# A nanobody against a Rosoideae LEA-2 protein

A loop tryptophan, with methionines and an arginine nearby, marked the modelled binding site on the target, a late embryogenesis abundant protein with an LEA-2 subgroup domain from Rosoideae.

Target sequence: MTVFGLTVMKVKTPKAKWGEINVQSLTSVPATPSFDTKFTTQIRIKNTNWGPFKFDAGTATFQYQGAAIGQVAIPKSKAGMRSTKKIDVEVSLNTNALTSSTSLGSDLSSGVLTVTSQVQLKGKVELMLIMKKNKNASMDCTVAFDLSAKNVKSLECK

Starting nanobody: QVQLQESGGGVVGPGGSLRLACAFSGRIDTIAIIAWFRQTPGEERDFVAAILMSGGLTSYGDFVEGRFTITRDNAKNTVNLQMNFLKPEDTADYYCAAPTVDEYGKEDDYWGQGTQVTVSS

The predicted pose of the binder on its target:
């Protein structure tokens, strides 16, 4: 009994990542420079606990070289025990606020633009439907956009 | 050790019913919770329902919407899933599972081999 109880009561950190990214539109103008894209994806929250992970609303952010280029709201929700919760989102990114970036033009001319993304979803795991433990699900992803094909070249999450 | 074996899958029309059984054996005194999951090809497993073996507290996935009921049969050492008002989107392989007792976290949880449920017109 005690051995099983220790194993079951060990709370595991839920993990988040982006699912497949489906580009709806992408405009790249190296001379301006400007980059503008709209895409759909899922945030996927993997919960390996034997109890639900209930999390508050949060915000996922996107950056080019650390500068913000967009964000998307993640609604309050829950991921069931031993399950992955998938939430569909639409994301718009643009470089309109990057008035002093000289590297953007050369990156756009190279044909690939790399973007980073993070989220931290704060919540609780209700282990064995009884015991509540605070946990954060976090995500740190890198997206490389193929500018000529107007799609995603690579997506890697930590 | 714990062994889990699902049964009761099959083919039904929309609106139909099926009753799945998860037979459990071995070190049954170590089983604190049994849960049902489902999986379609190319997708990760979804949580369906769970029951605590002590006290009988239950939990259901949101998509269940009151259509499924999980119960335990102590005489037969089974955990059963009564599935009513079945929809085509309920088509999946259904698995039962229980947590491992490995305090060092080196062993996977116990999983059955699965039973197919197909809901088609």
């Amino acid at each position: 009994m005690t051995v099983f109880g220790l194993t079951v009561m060990k709370v595991k950190t839920p993990k988040a990542k982006w699912g497949e990214i489906n580009v709806q539109s992408l405009t790249s103008v190296p001379a301006t420079p400007s980059f503008d894209t709209k895409f759909t994806t899922q945030i996927r929250i993997k919960n390996t606990n034997w109890g639900p992970f209930k999390f508050d609303a949060g915000t996922a952010t996107f950056q080019y070289q650390g500068a913000a280029i967009g964000q998307v709201a993640i609604p309050k929700s829950k991921a069931g025990m031993r399950s992955t919760k998938k939430i569909d989102v639409e994301v718009s990114l643009n470089t309109n606020a990057l008035t002093s970036s000289t590297s953007l033009g050369s990156d756009l001319s190279s044909g690939v633009l790399t973007v980073t993304s993070q989220v931290q979803l704060k919540g609780k795991v209700e282990l064995m439907l009884i015991m509540k433990k605070n946990k954060n699900a976090s995500m740190d992803c890198t997206v490389a956009f193929d500018l000529s094909a107007k799609n995603v070249k690579s997506l890697e999450c930590k | 050790q714990v062994q889990l074996q699902e049964s009761g899958g099959g083919v039904v029309g929309p609106g139909g019913s099926l009753r799945l059984a998860c037979a459990f054996s071995g070190r049954i005194d170590t089983i604190a919770i049994i849960a049902w999951f489902r999986q379609t090809p190319g997708e990760e497993r979804d949580f369906v329902a769970a029951i605590l073996m002590s006290g009988g507290l239950t939990s259901y996935g949101d998509f269940v919407e009151g259509r499924f009921t999980i119960t335990r049969d102590n005489a037969k050492n089974t955990v059963n899933l009564q599935m009513n008002f079945l929809k085509p989107e309920d088509t999946a392989d259904y698995y039962c599972a229980a947590p491992t007792v490995d305090e060092y976290g080196k062993e996977d949880d116990y999983w059955g081999q699965g039973t197919q449920v197909t809901v088609s017109s």

All structures were computed, so every effect on binding is a prediction rather than a measurement. Residues are numbered sequentially along each chain, without an antibody numbering scheme. Each round was built on and compared with the baseline, the best design up to that point.

## CDR2 and the base of CDR3

Round 1 swapped binder Leu52 to Arg, and the design ranked better. Leucine had only grazed target Met128, Leu129 and Ile130. Arginine packed against the latter two and hydrogen-bonded to the Met128 backbone, suggesting that a long side chain with a polar tip suited this hydrophobic stretch and its accessible backbone. Arg52 entered the baseline.

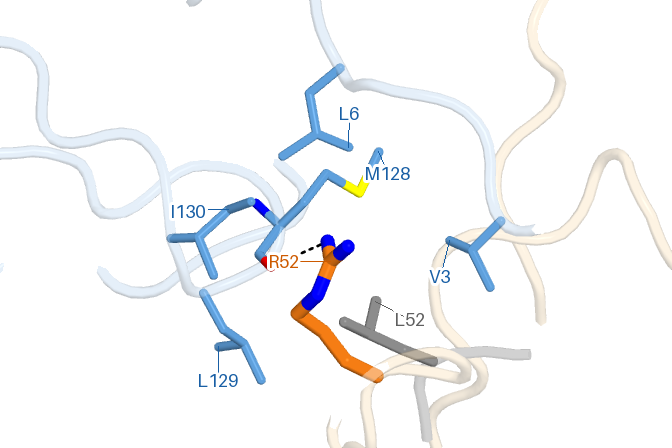
Leu52 (gray) to Arg (orange), with target Val3, Leu6, Met128, Leu129 and Ile130 in blue. Only one of the repeated predictions is pictured each time, with dashes for its possible hydrogen bonds; the text follows the consensus of the predictions, so the two can differ.

Round 2 changed binder Asp109 to Trp and ranked far worse. Aspartate had packed against target Trp50, hydrogen-bonded to it and formed a salt bridge with target Arg82. Tryptophan touched both residues but made neither polar bond, and the nanobody shifted.

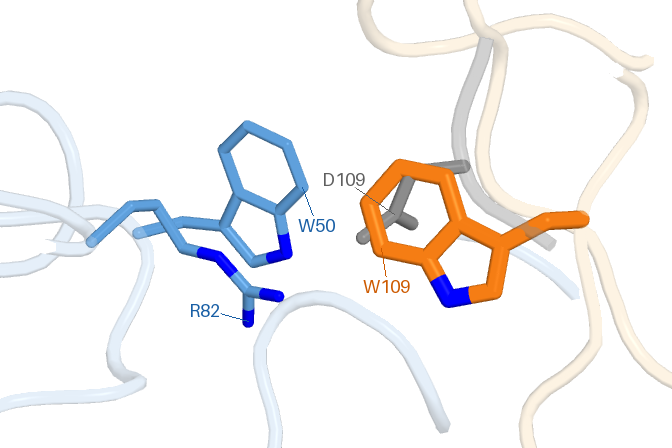
Asp109 to Trp, beside target Trp50 and Arg82.

With binder Ala50 to Met in round 3, the modelled interface deteriorated sharply. Alanine had sat against target Met81, whereas methionine lay against Met128 and Leu129 in a displaced pose. There was probably too little room for the longer side chain.

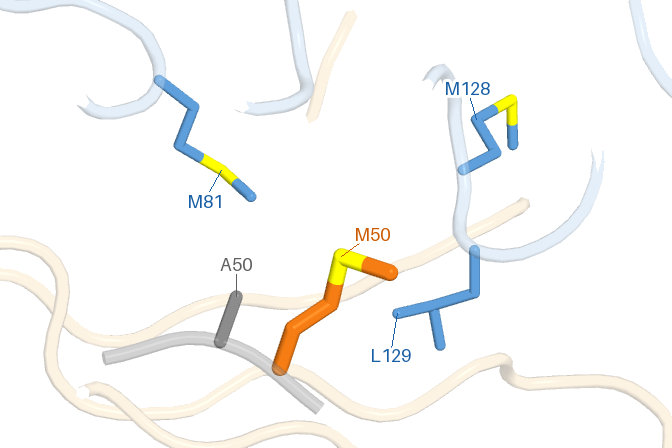
Ala50 to Met, with target Met81, Met128 and Leu129.

Round 4, binder Asp109 to Lys, was predicted to bind far worse. Lysine kept the packing but lost the hydrogen bond to target Trp50 and put a positive charge beside Arg82, and the pose moved. Both replacements pointed to the value of aspartate's polar bonds. The baseline still carried only the Arg52 swap.

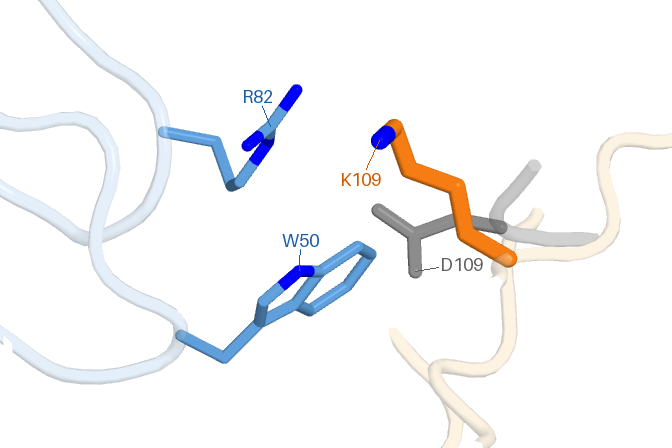
Asp109 to Lys, near target Trp50 and Arg82.

## The CDR1 edge

In round 5, binder Ala32 to Leu improved the modelled interface. Alanine had scarcely reached target Phe4, while leucine packed against Met128, plausibly burying more hydrophobic surface. Binder Glu107 also gained contact with target Met9 and a hydrogen bond to the Lys10 backbone. Leu32 was kept.

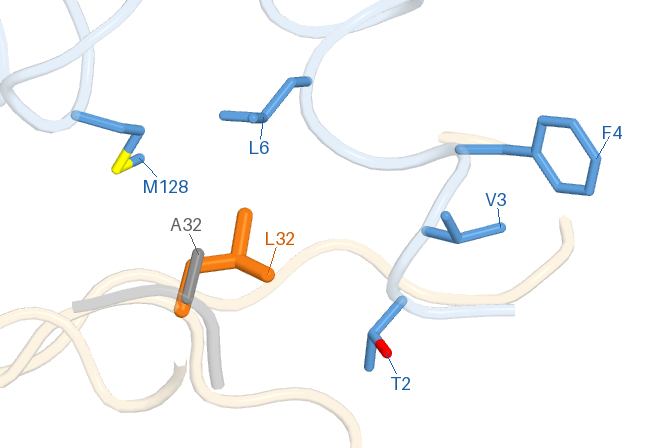
Ala32 to Leu, with target Phe4, Leu6 and Met128.

Binder Asp29 to Tyr, in round 6, ranked about the same. Aspartate had no lasting partner and tyrosine merely brushed target Met1, so the position appeared peripheral. The swap was dropped.

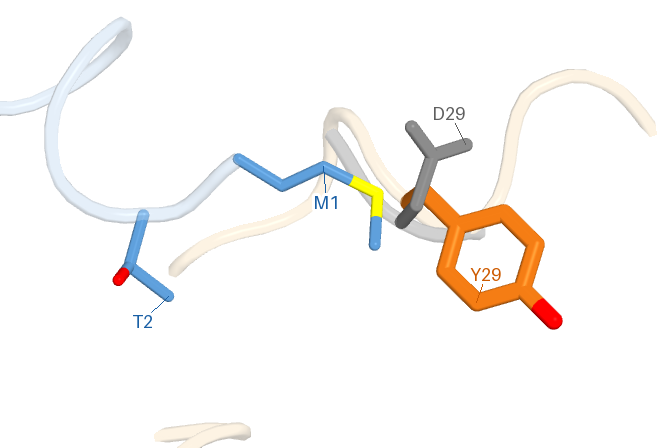
Asp29 to Tyr, near target Met1 and Thr2.

## Between target Trp50 and Met128

Round 7 combined binder Arg52 to Lys with Asp109 to Phe and was far inferior by the score. Lysine lost the backbone bond to target Met128. Phenylalanine still touched target Trp50 but gave up that hydrogen bond and the Arg82 salt bridge. The pose shifted, and either swap could have been responsible.

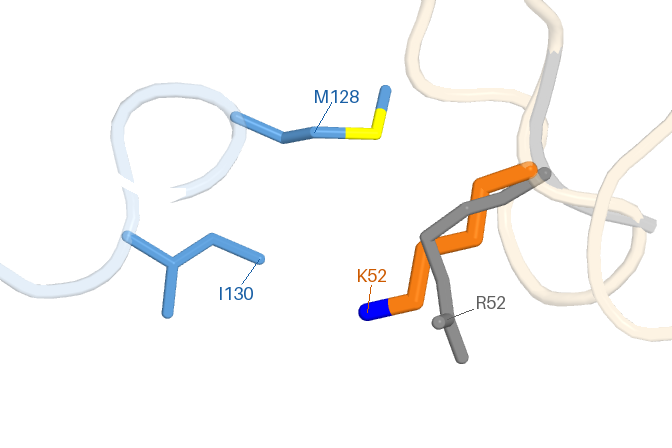
Arg52 to Lys near target Met128 and Ile130, with the old binder laid onto the new pose.

Round 8 paired binder Arg52 to Leu with Pro99 to Leu and ranked far worse. Position 52 left target Met128, Leu129 and Ile130 for Leu6. In CDR3, proline had packed against target Met9, Trp50 and Met128, and leucine kept only the first two. Round 1 suggested that removing arginine explained part of the loss.

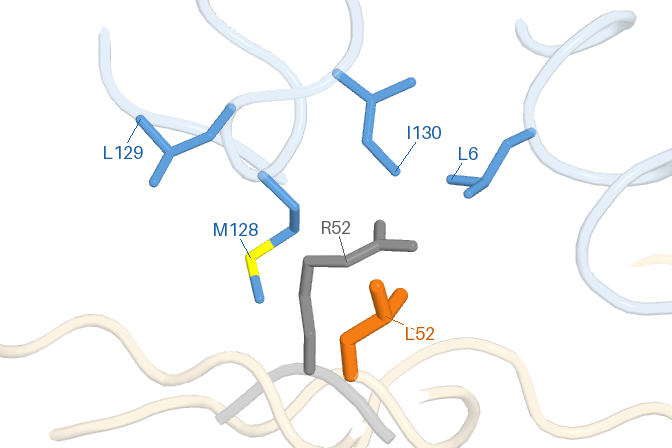
Arg52 to Leu, with target Leu6, Met128, Leu129 and Ile130.

After binder Ala97 to Ile and Pro99 to Asn in round 9, the modelled interface deteriorated greatly. Isoleucine packed against target Trp50, which alanine had hardly touched, but asparagine lost proline's contacts with Met9 and Met128. The nanobody moved, and its Phe37 and Ala50 came off target Met81. Neither swap could be blamed alone.

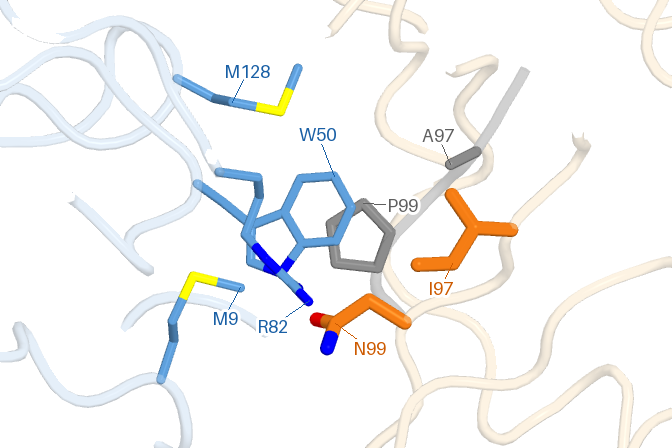
Ala97 to Ile and Pro99 to Asn, with target Met9, Trp50, Arg82 and Met128.

Round 10 swapped binder Ile33 to Arg, which was predicted to bind much worse. This CDR1 residue traded packing against target Met128 and Leu129 for a hydrogen bond to the Trp50 backbone. Binder Arg52 and Ser59 also lost target Leu129. The new bond apparently could not repay the lost hydrophobic contact.

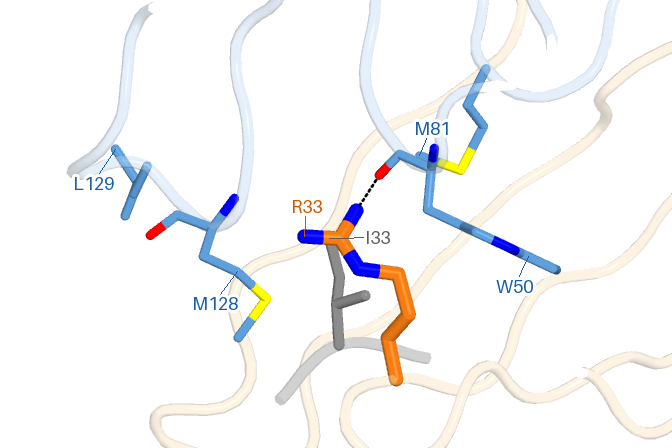
Ile33 to Arg, among target Trp50, Met81, Met128 and Leu129.

Binder Pro99 to Thr ranked far worse in round 11. Proline had touched target Met9, Trp50 and Met128, but the variant could not be placed reliably, leaving no new contacts to interpret.

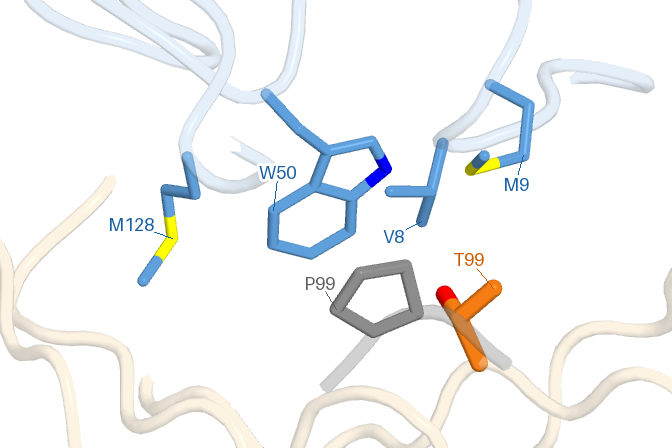
Pro99 to Thr, with target Val8, Met9, Trp50 and Met128.

Round 12, binder Arg52 to Trp with Gly105 to Met, was far inferior by the score. Tryptophan rested against target Met128 in a shifted pose, without arginine's backbone bond or its contacts with Leu129 and Ile130. Position 105 had no steady partner before or after, making 52 the likelier cause. The round 5 design remained the baseline.

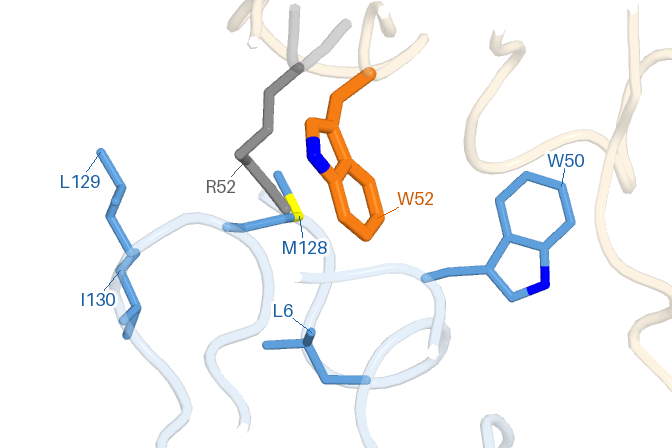
Arg52 to Trp, with target Trp50, Met128, Leu129 and Ile130.

## The hydrophobic centre and its rim

Round 13 joined binder Ile33 to Leu with Ser59 to Glu, and the design was predicted to bind better. Leucine kept target Met128 and exchanged Leu129 for Trp50 and Met81. In CDR2, glutamate retained serine's contact with target Leu129, added Pro52 and formed a salt bridge with Lys78. Packing, charge pairing or both may have helped, even though binder Arg45 now approached the like-charged target Arg82. Both swaps were kept.

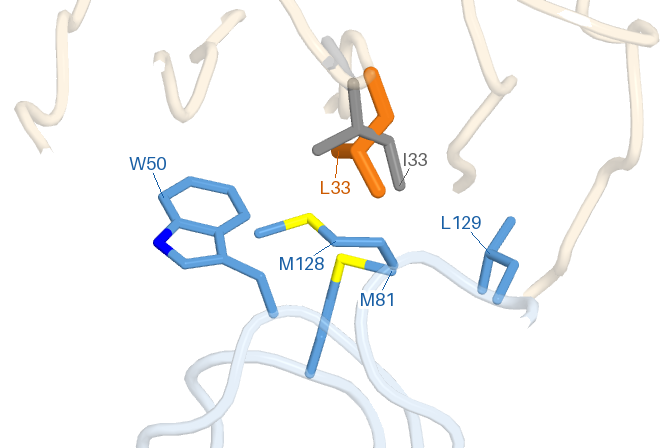
Ile33 to Leu, among target Trp50, Met81, Met128 and Leu129.

Round 14 took binder Leu33 to Val and ranked far worse. Valine held target Met128 but lost Trp50 and Met81, probably for lack of reach. The backbone hydrogen bond from binder Arg52 and the salt bridge from Glu59 disappeared too, and Leu33 stayed.

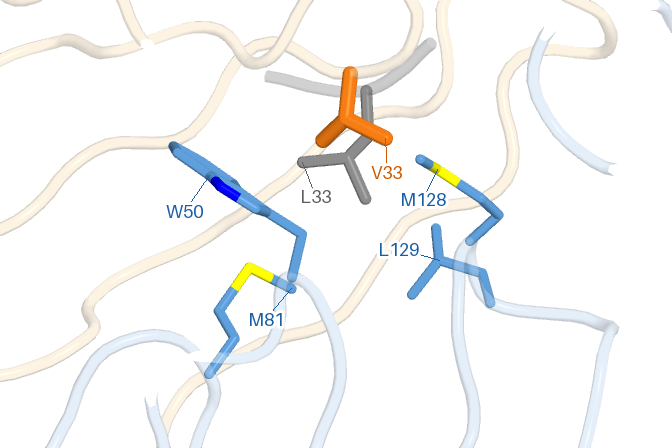
Leu33 to Val, with target Trp50, Met81, Met128 and Leu129.

## The CDR3 loop

Round 15 tried binder Pro99 to Thr on the newer baseline, where it ranked worse. Both residues packed against target Trp50 and Met128, so their direct contacts did not explain the drop. Binder Trp111 lost target Trp50, hinting that proline's rigidity helped position nearby residues. Proline was retained.

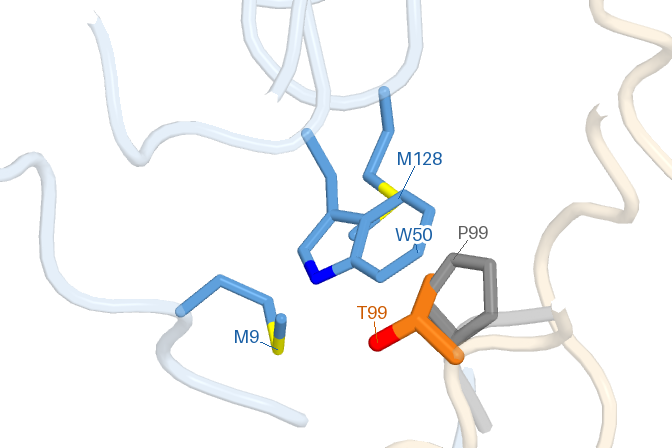
Pro99 to Thr, beside target Met9, Trp50 and Met128.

In round 16, binder Gly105 to Ile left the ranking essentially unchanged. Neither residue made lasting contact with the target, and packing lost elsewhere, against target Met9 and Trp50, had no evident cost. The swap was not adopted.

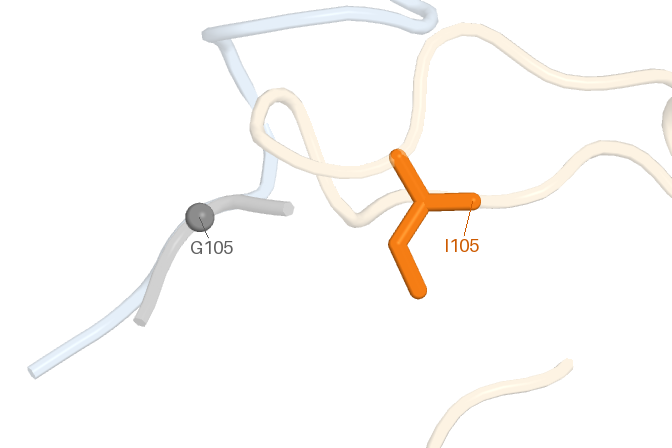
Gly105 to Ile, with the old binder laid onto the new pose and no target residue near enough to draw.

## The whole interface

The best design came from round 13 and carried Leu32, Leu33, Arg52 and Glu59. It ranked far better than the start, and its interface was modelled with confidence.

Final nanobody: QVQLQESGGGVVGPGGSLRLACAFSGRIDTILLIAWFRQTPGEERDFVAAIRMSGGLTEYGDFVEGRFTITRDNAKNTVNLQMNFLKPEDTADYYCAAPTVDEYGKEDDYWGQGTQVTVSS

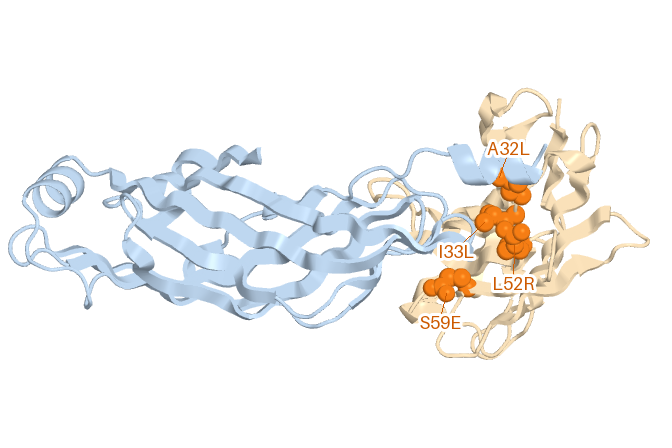
The final complex, with the target pale blue, the binder pale orange and the changed side chains as orange spheres.

The predictions favored closely fitted hydrophobic side chains around target Trp50, Met81 and Met128: leucines at binder positions 32 and 33, a small alanine at 50 and proline at 99, alongside framework Phe37 and Phe47, which were never varied. They also favored specific polar partners, with binder Arg52 bonding to the target's Met128 backbone and binder Asp109 engaging target Trp50 and Arg82. An acid at 59 appeared to suit target Lys78, though it was never tested alone.

The models disfavored a bulky or positive residue at 109, methionine at 50, arginine or valine at 33, and every replacement tried for Pro99. Larger side chains at the peripheral positions 29 and 105 brought no predicted gain.